# Minibinder mutations against a Cryobacterium 3-hydroxyacyl-CoA dehydrogenase

The target is 3-hydroxyacyl-CoA dehydrogenase from Cryobacterium roopkundense, possibly a single domain of it. Its site spans a helix running through Arg64 and Ile67 and a group of strands carrying Trp90, Cys92, Glu100, Ser102 and Leu133.

Target sequence: MSLAAHVHHSEQEAPLWEALGMPDPAPMARNLARCAVEALAGAREPEELARWVTDAVYHRILHRALISARARAMTGRPAGRPVIGMGSVWLCEPRPGIVEASVVVHTSKRVLAVALRIEATGTRWRASVIGVL

The binder has 63 residues and meets this surface with two helices and their connecting loop.

Starting design: NDKDMEELEEEIREGKAVVEHLLEAMRDMTEPKQYKNFASVYEVAKEDLAALLEEMERRKAAQ

Folding the sequences together gives this model.
């Protein structure tokens, strides 16, 4: 299994994000997927994602992380230090300023898929959907 | 366990939203490789949601 992330862009066209003068969204998709998985495991403060996501996404991640922390406290277990391997990144641009992404994340317990929607907000990207499967 | 029930309800709500999102996103995907990848993610999301719904039914039957 390759530990290096593999990115799957559209093959036949110039990317729409280039025409908008936006940076390649793949590194952000990968980084947000890692950060979300780490936040849910208790290994990262959810506030570290706040500037890269919508308020709705931030509060959902915060809420999920608090539930997980409460469950760990009830069993006396500390926050995990997950060994995370980043897998493939798939991107699709259904229209200008919208990126649909899926990111494979390998953990010691299982392989996760993270679904993201990343939207242009002015001159920068923000994630408006993050689902950890 | 009431705490577990609220957590399960939240996970079901989130799972439904993710399934709906993926289905909507796939409607605009024209490249076969991209579509196939997101379709596999959608199937995983549906399987996860189905498992949560089955767990909810088990808990209701035990009450």
């Amino acid at each position: 299994m390759s530990l290096a992330a593999h990115v799957h862009h559209s093959e036949q066209e110039a990317p729409l994000w280039e025409a908008l003068g936006m940076p390649d969204p793949a590194p952000m998709a990968r980084n947000l997927a890692r950060c979300a998985v780490e936040a849910l495991a208790g290994a990262r403060e959810p506030e570290e994602l706040a500037r890269w996501v919508t308020d709705a996404v931030y509060h959902r991640i915060l809420h999920r992380a608090l539930i997980s922390a409460r469950a760990r406290a009830m069993t006396g277990r500390p926050a995990g230090r997950p060994v995370i391997g980043m897998g493939s990144v798939w991107l699709c641009e259904p229209r200008p300023g919208i990126v649909e992404a899926s990111v494979v994340v390998h953990t010691s317990k299982r392989v996760l898929a993270v679904a993201l929607r990343i939207e242009a907000t002015g001159t920068r990207w923000r994630a408006s959907v993050i689902g950890v499967l | 366990n009431d705490k577990d029930m609220e957590e399960l309800e939240e996970e079901i709500r989130e799972g439904k939203a993710v399934v709906e999102h993926l289905l909507e996103a796939m409607r605009d995907m024209t490249e076969p490789k991209q579509y196939k990848n997101f379709a596999s993610v959608y199937e995983v999301a549906k399987e996860d949601l189905a498992a949560l719904l089955e767990e909810m039914e088990r808990r209701k039957a035990a009450q």

All structures and outcomes here are model-based predictions, untested by experiment. Each trial mutates the current lead, initially the starting design, and is compared with it.

## Trial 1: K33N

Lys33, in the binder's second helix, only grazes the target's Glu11 and Trp90. The K33N variant is predicted to bind less avidly than the current lead and is set aside. Asn33 just brushes Trp90, while the binder's Glu31 and Gln34 lose hydrogen bonds to the target's His8–Ser10 stretch. Glu31 also ends up near the target's Glu11, so removing the positive charge may leave repulsion unbalanced.

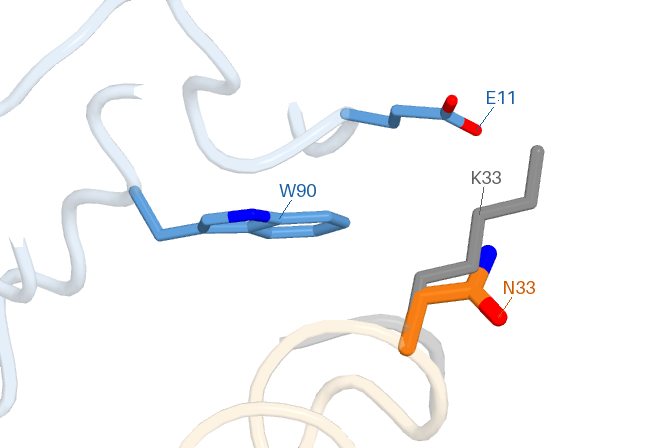
K33N beside the target's Glu11 and Trp90, with the old side chain gray, the new one orange and target residues blue. The close-ups each come from a single predicted structure, whose polar contacts are dashed; the description keeps to bonds found in a majority of the models.

## Trial 2: E7H

Glu7, in the binder's first helix, rests against the target's Ile67. With E7H in place, the binder is expected to bind worse, and the mutation is dropped. His7 hydrogen-bonds to the target's His63 instead, and the binder's His21 switches from the target's Glu100 to Arg117. The cost may lie in leaving Ile67 and reseating the helix.

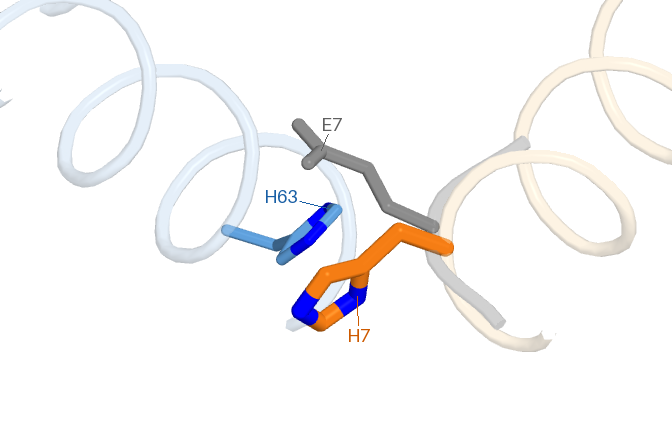
E7H and the target's His63, with the old binder laid onto the new pose.

## Trial 3: E31M

Glu31, in the binder's connecting loop, hydrogen-bonds to the target's Ser10. On its own, E31M is predicted to disfavor binding and is not kept. Met31 finds no stable partner, so the likely problem is a hydrophobic side chain left exposed at a polar edge.

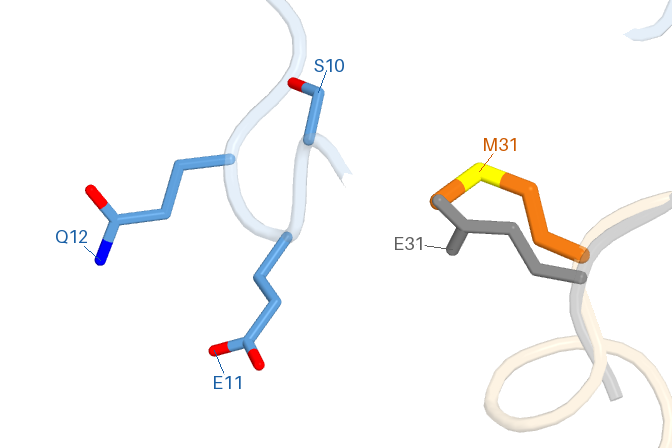
E31M near the target's Ser10, Glu11 and Gln12.

## Trial 4: E10T + V41F

The binder's Glu10, in the first helix, lightly touches the target's His63, and its Val41, in the second, grazes the target's Ser102 and Leu133. The pair is predicted to make a far worse binder and is discarded. No reliable bound arrangement emerges, so contacts cannot explain the result. Phenylalanine may be too bulky against the strands, but threonine could also disturb the first helix.

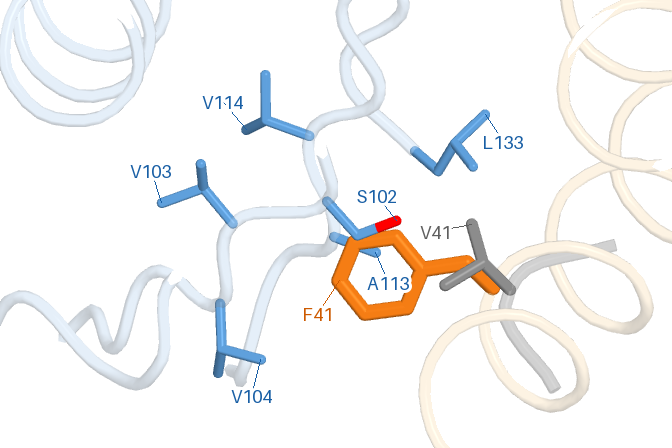
V41F with the target's Ser102, Val103, Val104, Ala113, Val114 and Leu133.

## Trial 5: D4T

Asp4, in the binder's N-terminal loop, has no lasting contact with the target. The D4T variant is predicted to bind more avidly and becomes the current lead. Thr4 settles against the target's Ala71 and Met74, and the binder's Glu7 gains a salt bridge to the target's Arg77. Threonine's methyl group probably suits this nonpolar patch better than a carboxylate does.

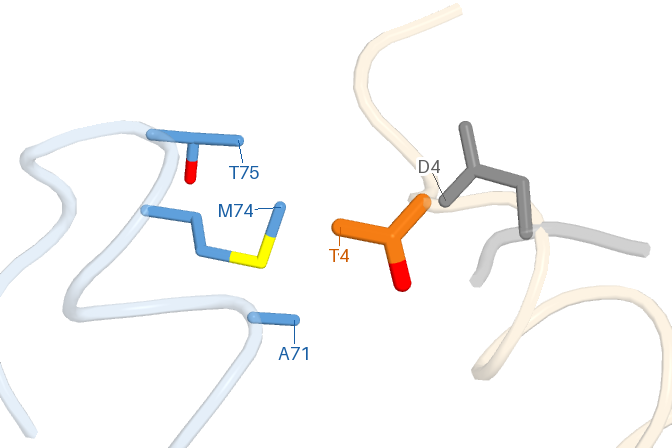
D4T beside the target's Ala71, Met74 and Thr75.

## Trial 6: H21R + K33E

His21, in the binder's first helix, hydrogen-bonds to the target's Glu100 and lies against Arg117 and Val129. The binder's Lys33 now forms a salt bridge with the target's Glu11. With both mutated, modelled binding is weaker, and neither mutation is kept.

Arg21 pairs with Glu100 but brings its positive charge close to Arg117, while Glu33 loses touch with the target. Either could be responsible. As with K33N, the binder's Gln34 loses its hydrogen bonds to the backbone of the target's His8 and His9.

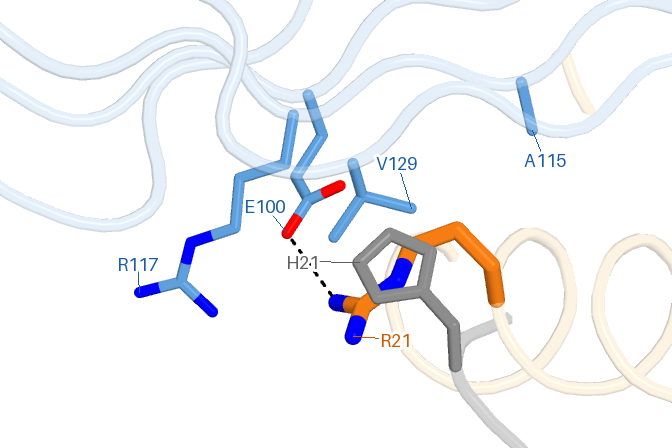
H21R among the target's Glu100, Ala115, Arg117 and Val129.

## Trial 7: Q34N + F38L

Both positions are in the binder's second helix. Gln34 hydrogen-bonds to the target's backbone at His8, His9 and Leu91 and touches Cys92, while Phe38 covers the target's Glu100, Ala101 and Ser102. Together, the mutations are predicted to disfavor binding strongly and are dropped. Asn34 keeps only Cys92, and Leu38 makes no sustained contact. Both shorten the binder's reach to the strands, and this trial cannot separate their effects.

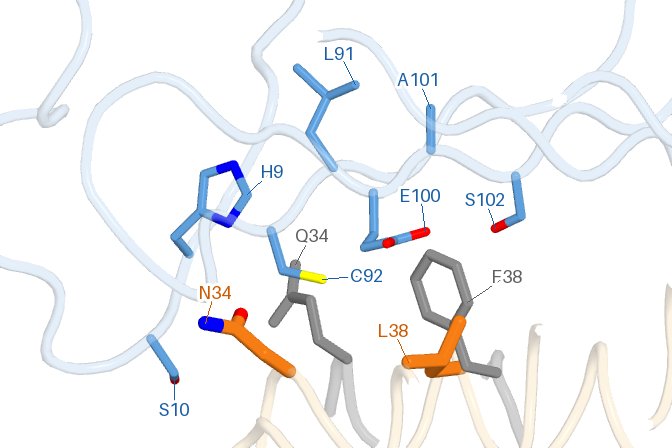
Q34N + F38L with the target's His9, Ser10, Leu91, Cys92 and Glu100–Ser102.

## Trial 8: Q34N + E54A

The binder's Gln34, with its backbone hydrogen bonds, is shortened again, this time alongside Glu54, which lies later in the second helix and clear of the target. The change is expected to be neutral for binding, and the current lead stays. Asn34 keeps the target's Cys92 and hydrogen-bonds to Trp90, while Ala54 touches nothing. Asparagine's tolerance here points to F38L as the main liability in trial 7.

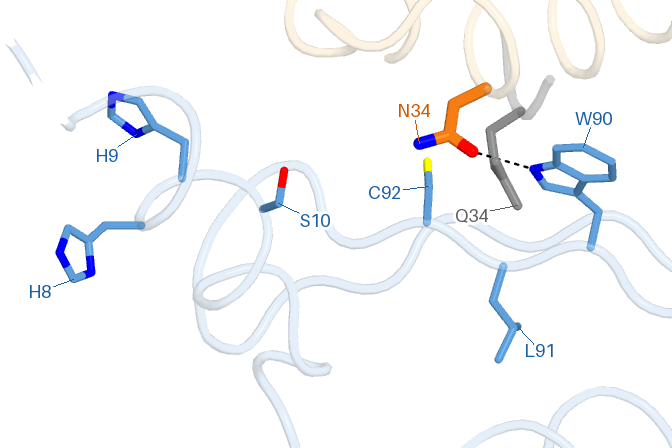
Q34N with the target's His8–Ser10 and Trp90–Cys92.

## Trial 9: K33R

The binder's Lys33 pairs with the target's Glu11. The K33R variant is predicted to bind about as well as the current lead and is not adopted. Arg33 preserves the salt bridge, hydrogen-bonds to the target's His8 and leans on Trp90. Alongside the asparagine and glutamate variants, this suggests that positive charge matters more than the added contacts.

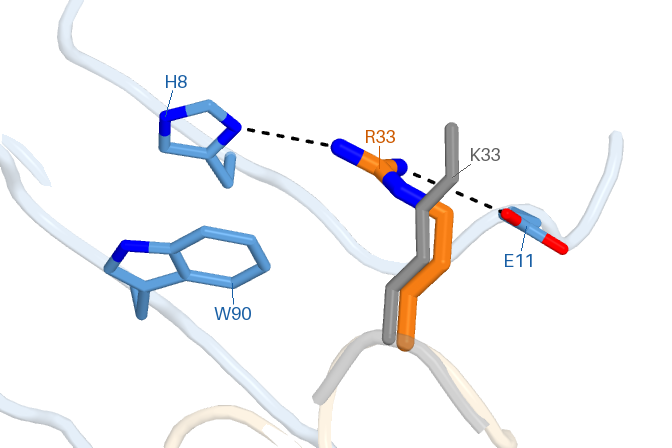
K33R beside the target's His8, Glu11 and Trp90.

## Trial 10: E7I + D28E

The binder's Glu7 touches the target's Ala71 and pairs with Arg77, and its Asp28, at the end of the first helix, pairs with the target's Arg95. With both replaced, computed binding is about the same, so the current lead stands. Ile7 lies against the target's Ile67, and Glu28 keeps the Arg95 bridge while reaching Pro94. Nonpolar contact, or a new salt bridge between the binder's Glu11 and the target's Arg64, may offset the lost Arg77 pairing.

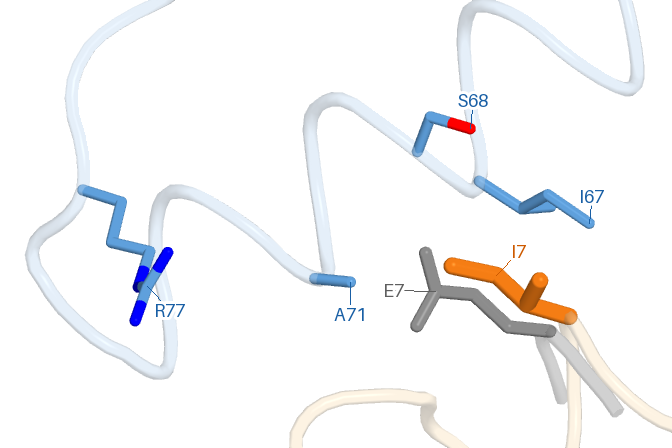
E7I with the target's Ile67, Ser68, Ala71 and Arg77.

## Trial 11: A25V + D28G

Late in the binder's first helix, Ala25 sits against the target's Glu100, and Asp28 bridges to Arg95. As a pair, these mutations are predicted to favor binding, and both enter the current lead.

Val25 stays against Glu100, Gly28 gives up the salt bridge, and the binder's Phe38 gains contact with the target's Leu91 and Cys92. Valine may fill space better, or glycine may ease the turn between the helices; neither is tested alone. The binder's Glu31 also leaves the target's Ser10, suggesting that E31M suffers from more than losing that hydrogen bond.

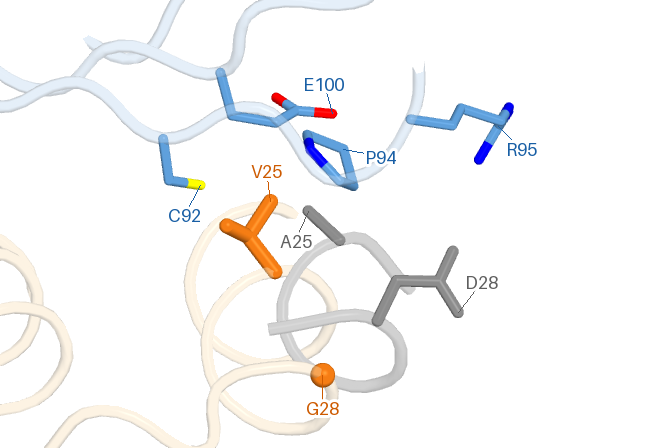
A25V + D28G near the target's Cys92, Pro94, Arg95 and Glu100.

## Trial 12: D48N

Asp48, in the binder's second helix, forms a salt bridge with the target's Arg110 and touches Leu133. D48N is expected to make a better binder and is carried forward. Asn48 retains the Leu133 contact and trades the salt bridge for hydrogen bonds to the target's backbone at Val111 and Leu133. An amide can both donate and accept hydrogen bonds, which likely suits these backbone groups better than a carboxylate.

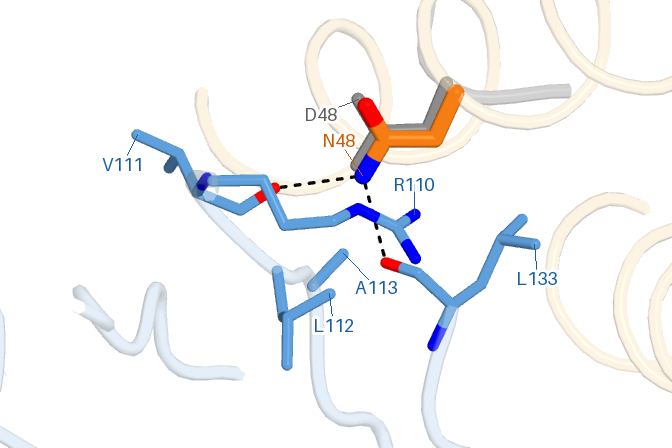
D48N with the target's Arg110, Val111, Leu112, Ala113 and Leu133.

## Trial 13: E14D

Glu14, in the binder's first helix, lies along the target's Arg64. The E14D variant is predicted to bind about as well as the current lead, which is retained. Asp14 forms salt bridges with the target's Arg60 and Arg64, but the binder's Glu7 loses contact with the target's Ile67. Exposed ion pairs compete with water and may add too little to outweigh the lost packing.

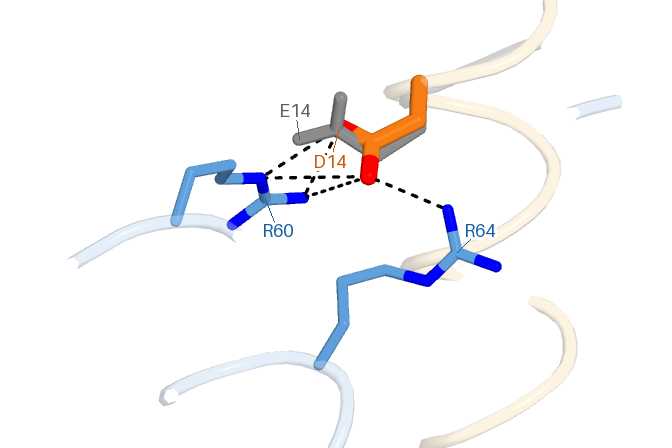
E14D beside the target's Arg60 and Arg64.

## Trial 14: E6A + E11A

In the binder's first helix, Glu6 touches the target's Ile67 and pairs with Arg70, while Glu11 skims Arg64, Arg110 and Leu133. With both trimmed to alanine, modelled binding is essentially unchanged, and the pair is not adopted. Ala6 only brushes Ile67, and Ala11 only Leu133. The Arg70 bridge seems dispensable, though a new hydrogen bond from the binder's Glu14 to the target's Val132 backbone may compensate.

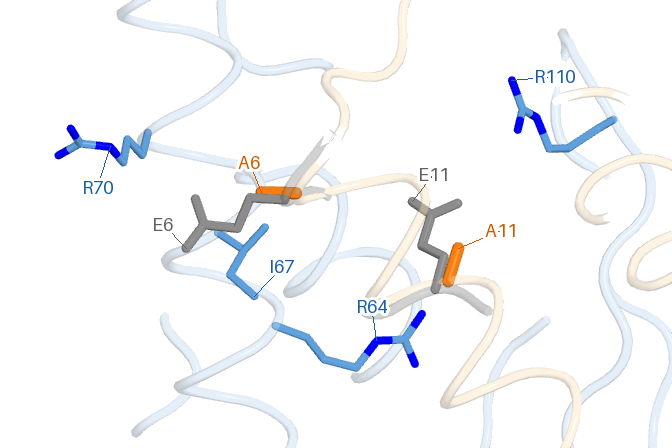
E6A + E11A with the target's Arg64, Ile67, Arg70 and Arg110.

## Trial 15: H21F + F38A

The binder's His21 hydrogen-bonds to the target's Glu100, and its Phe38 spreads across the target's Trp90–Cys92 and Glu100–Ser102. Taken together, the mutations are predicted to weaken binding greatly and are discarded. Phe21 lies against the target's Ala115–Arg117 and Val129 without the hydrogen bond, and Ala38 scarcely reaches Ser102. Removing the ring at 38 probably leaves a gap, consistent with trial 7, although H21F may share the cost.

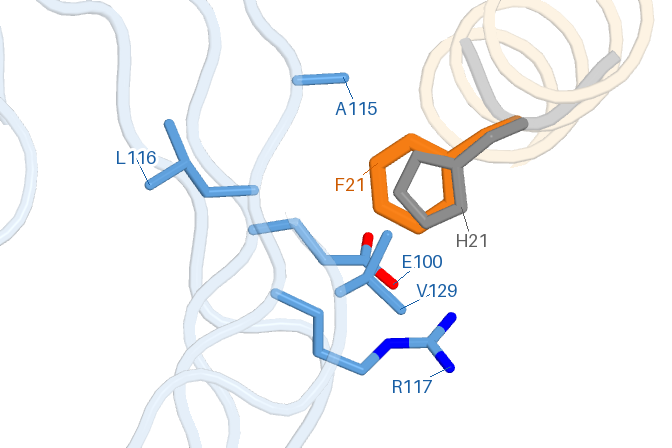
H21F among the target's Glu100, Ala115, Leu116, Arg117 and Val129.

## Trial 16: E7F

The binder's Glu7 now lies across the target's Ile67, Ser68 and Ala71, hydrogen-bonding to Ser68 and pairing with Arg77. E7F is expected to be neutral for binding and is not kept. Phe7 covers the same helical patch without the polar bonds. Phenylalanine and isoleucine both reach Ile67, whereas histidine leaves it, so occupying this patch may matter more than charge.

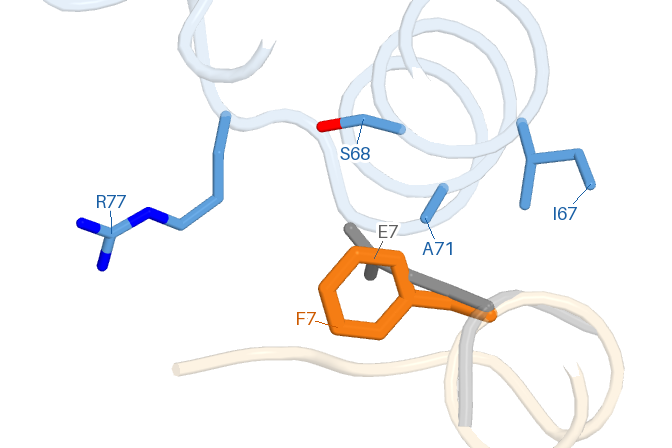
E7F with the target's Ile67, Ser68, Ala71 and Arg77.

## Trial 17: M29I

Met29, in the binder's connecting loop, rests on the target's Cys92. The M29I variant is predicted to roughly match the current lead in binding and does not replace it. Ile29 makes the same contact, suggesting that either hydrophobic shape serves.

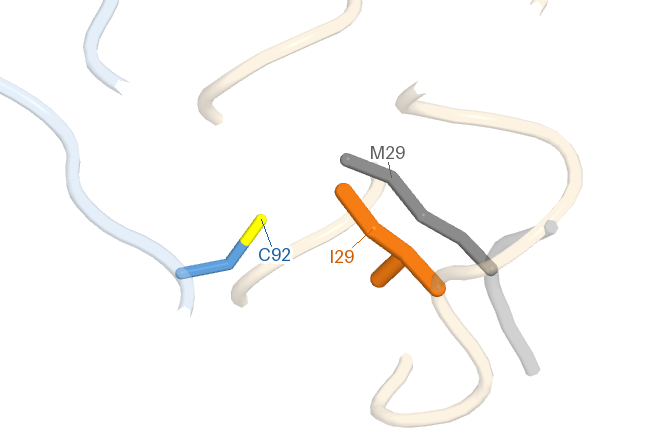
M29I beside the target's Cys92.

## Trial 18: D2N + L22E

Asp2, near the binder's N-terminus, touches the target's Arg77, and Leu22, in the first helix, meets the target's Ala115. With both mutations, computed binding is about the same, and the current lead stays. Asn2 only grazes the target's Thr75 and Arg77. Glu22 keeps Ala115 and hydrogen-bonds to the target's Ser102, which may repay the cost of placing a charge there.

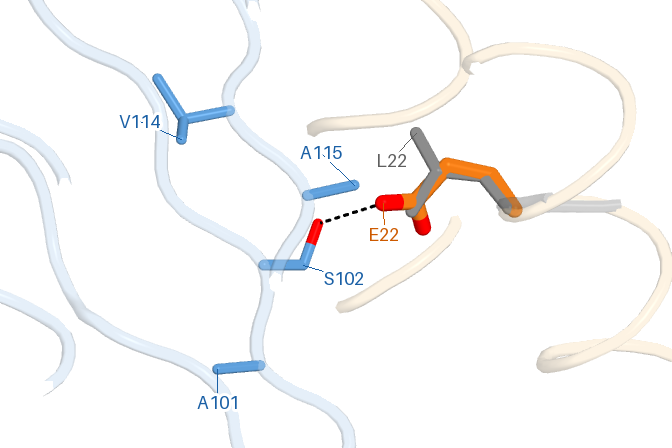
L22E with the target's Ala101, Ser102, Val114 and Ala115.

## The final design

The best design carries D4T + A25V + D28G + D48N. It is predicted to bind far better than the starting design, with a confidently modelled interface.

Final sequence: NDKTMEELEEEIREGKAVVEHLLEVMRGMTEPKQYKNFASVYEVAKENLAALLEEMERRKAAQ

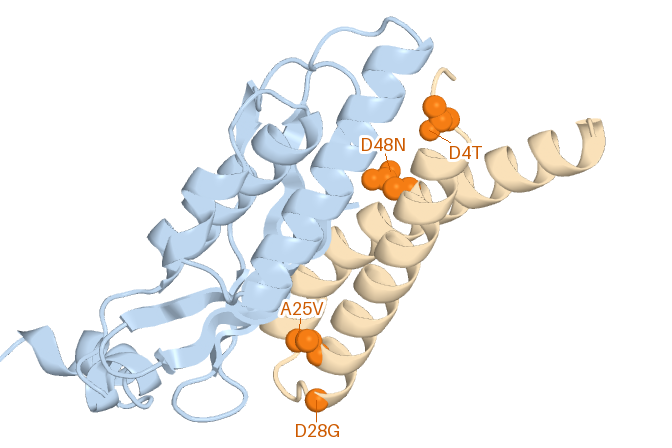
The whole final complex, with the target pale blue, the binder pale orange and side chains that differ from the start as orange spheres.

## What this target wants from a binder

On the target's strands, the predictions favor a large aromatic at binder position 38, spanning Trp90–Cys92 and Glu100–Ser102. They also favor retaining the binder's compact Val41 against the target's Ser102–Val104 and Ala113, and its His21 between the target's Glu100 and Arg117. Shrinking 38, enlarging 41 or replacing 21 looks risky, though each is tested only alongside another mutation.

Around that core, the predictions favor a neutral amide at binder position 48 for the target's Val111 and Leu133 backbone, and threonine at 4 for the target's Ala71 and Met74. Val25 and Gly28 are best carried together. The binder's position 7 accepts glutamate or a hydrophobic residue on the target's Ile67 patch, 29 takes methionine or isoleucine, 34 either amide, and 33 appears to prefer lysine or arginine.

The predictions argue against histidine at binder position 7, methionine at 31 and loss of the positive charge at 33. Extra salt bridges to the target's arginines bring no clear predicted gain, and close packing and backbone hydrogen bonds look more rewarding.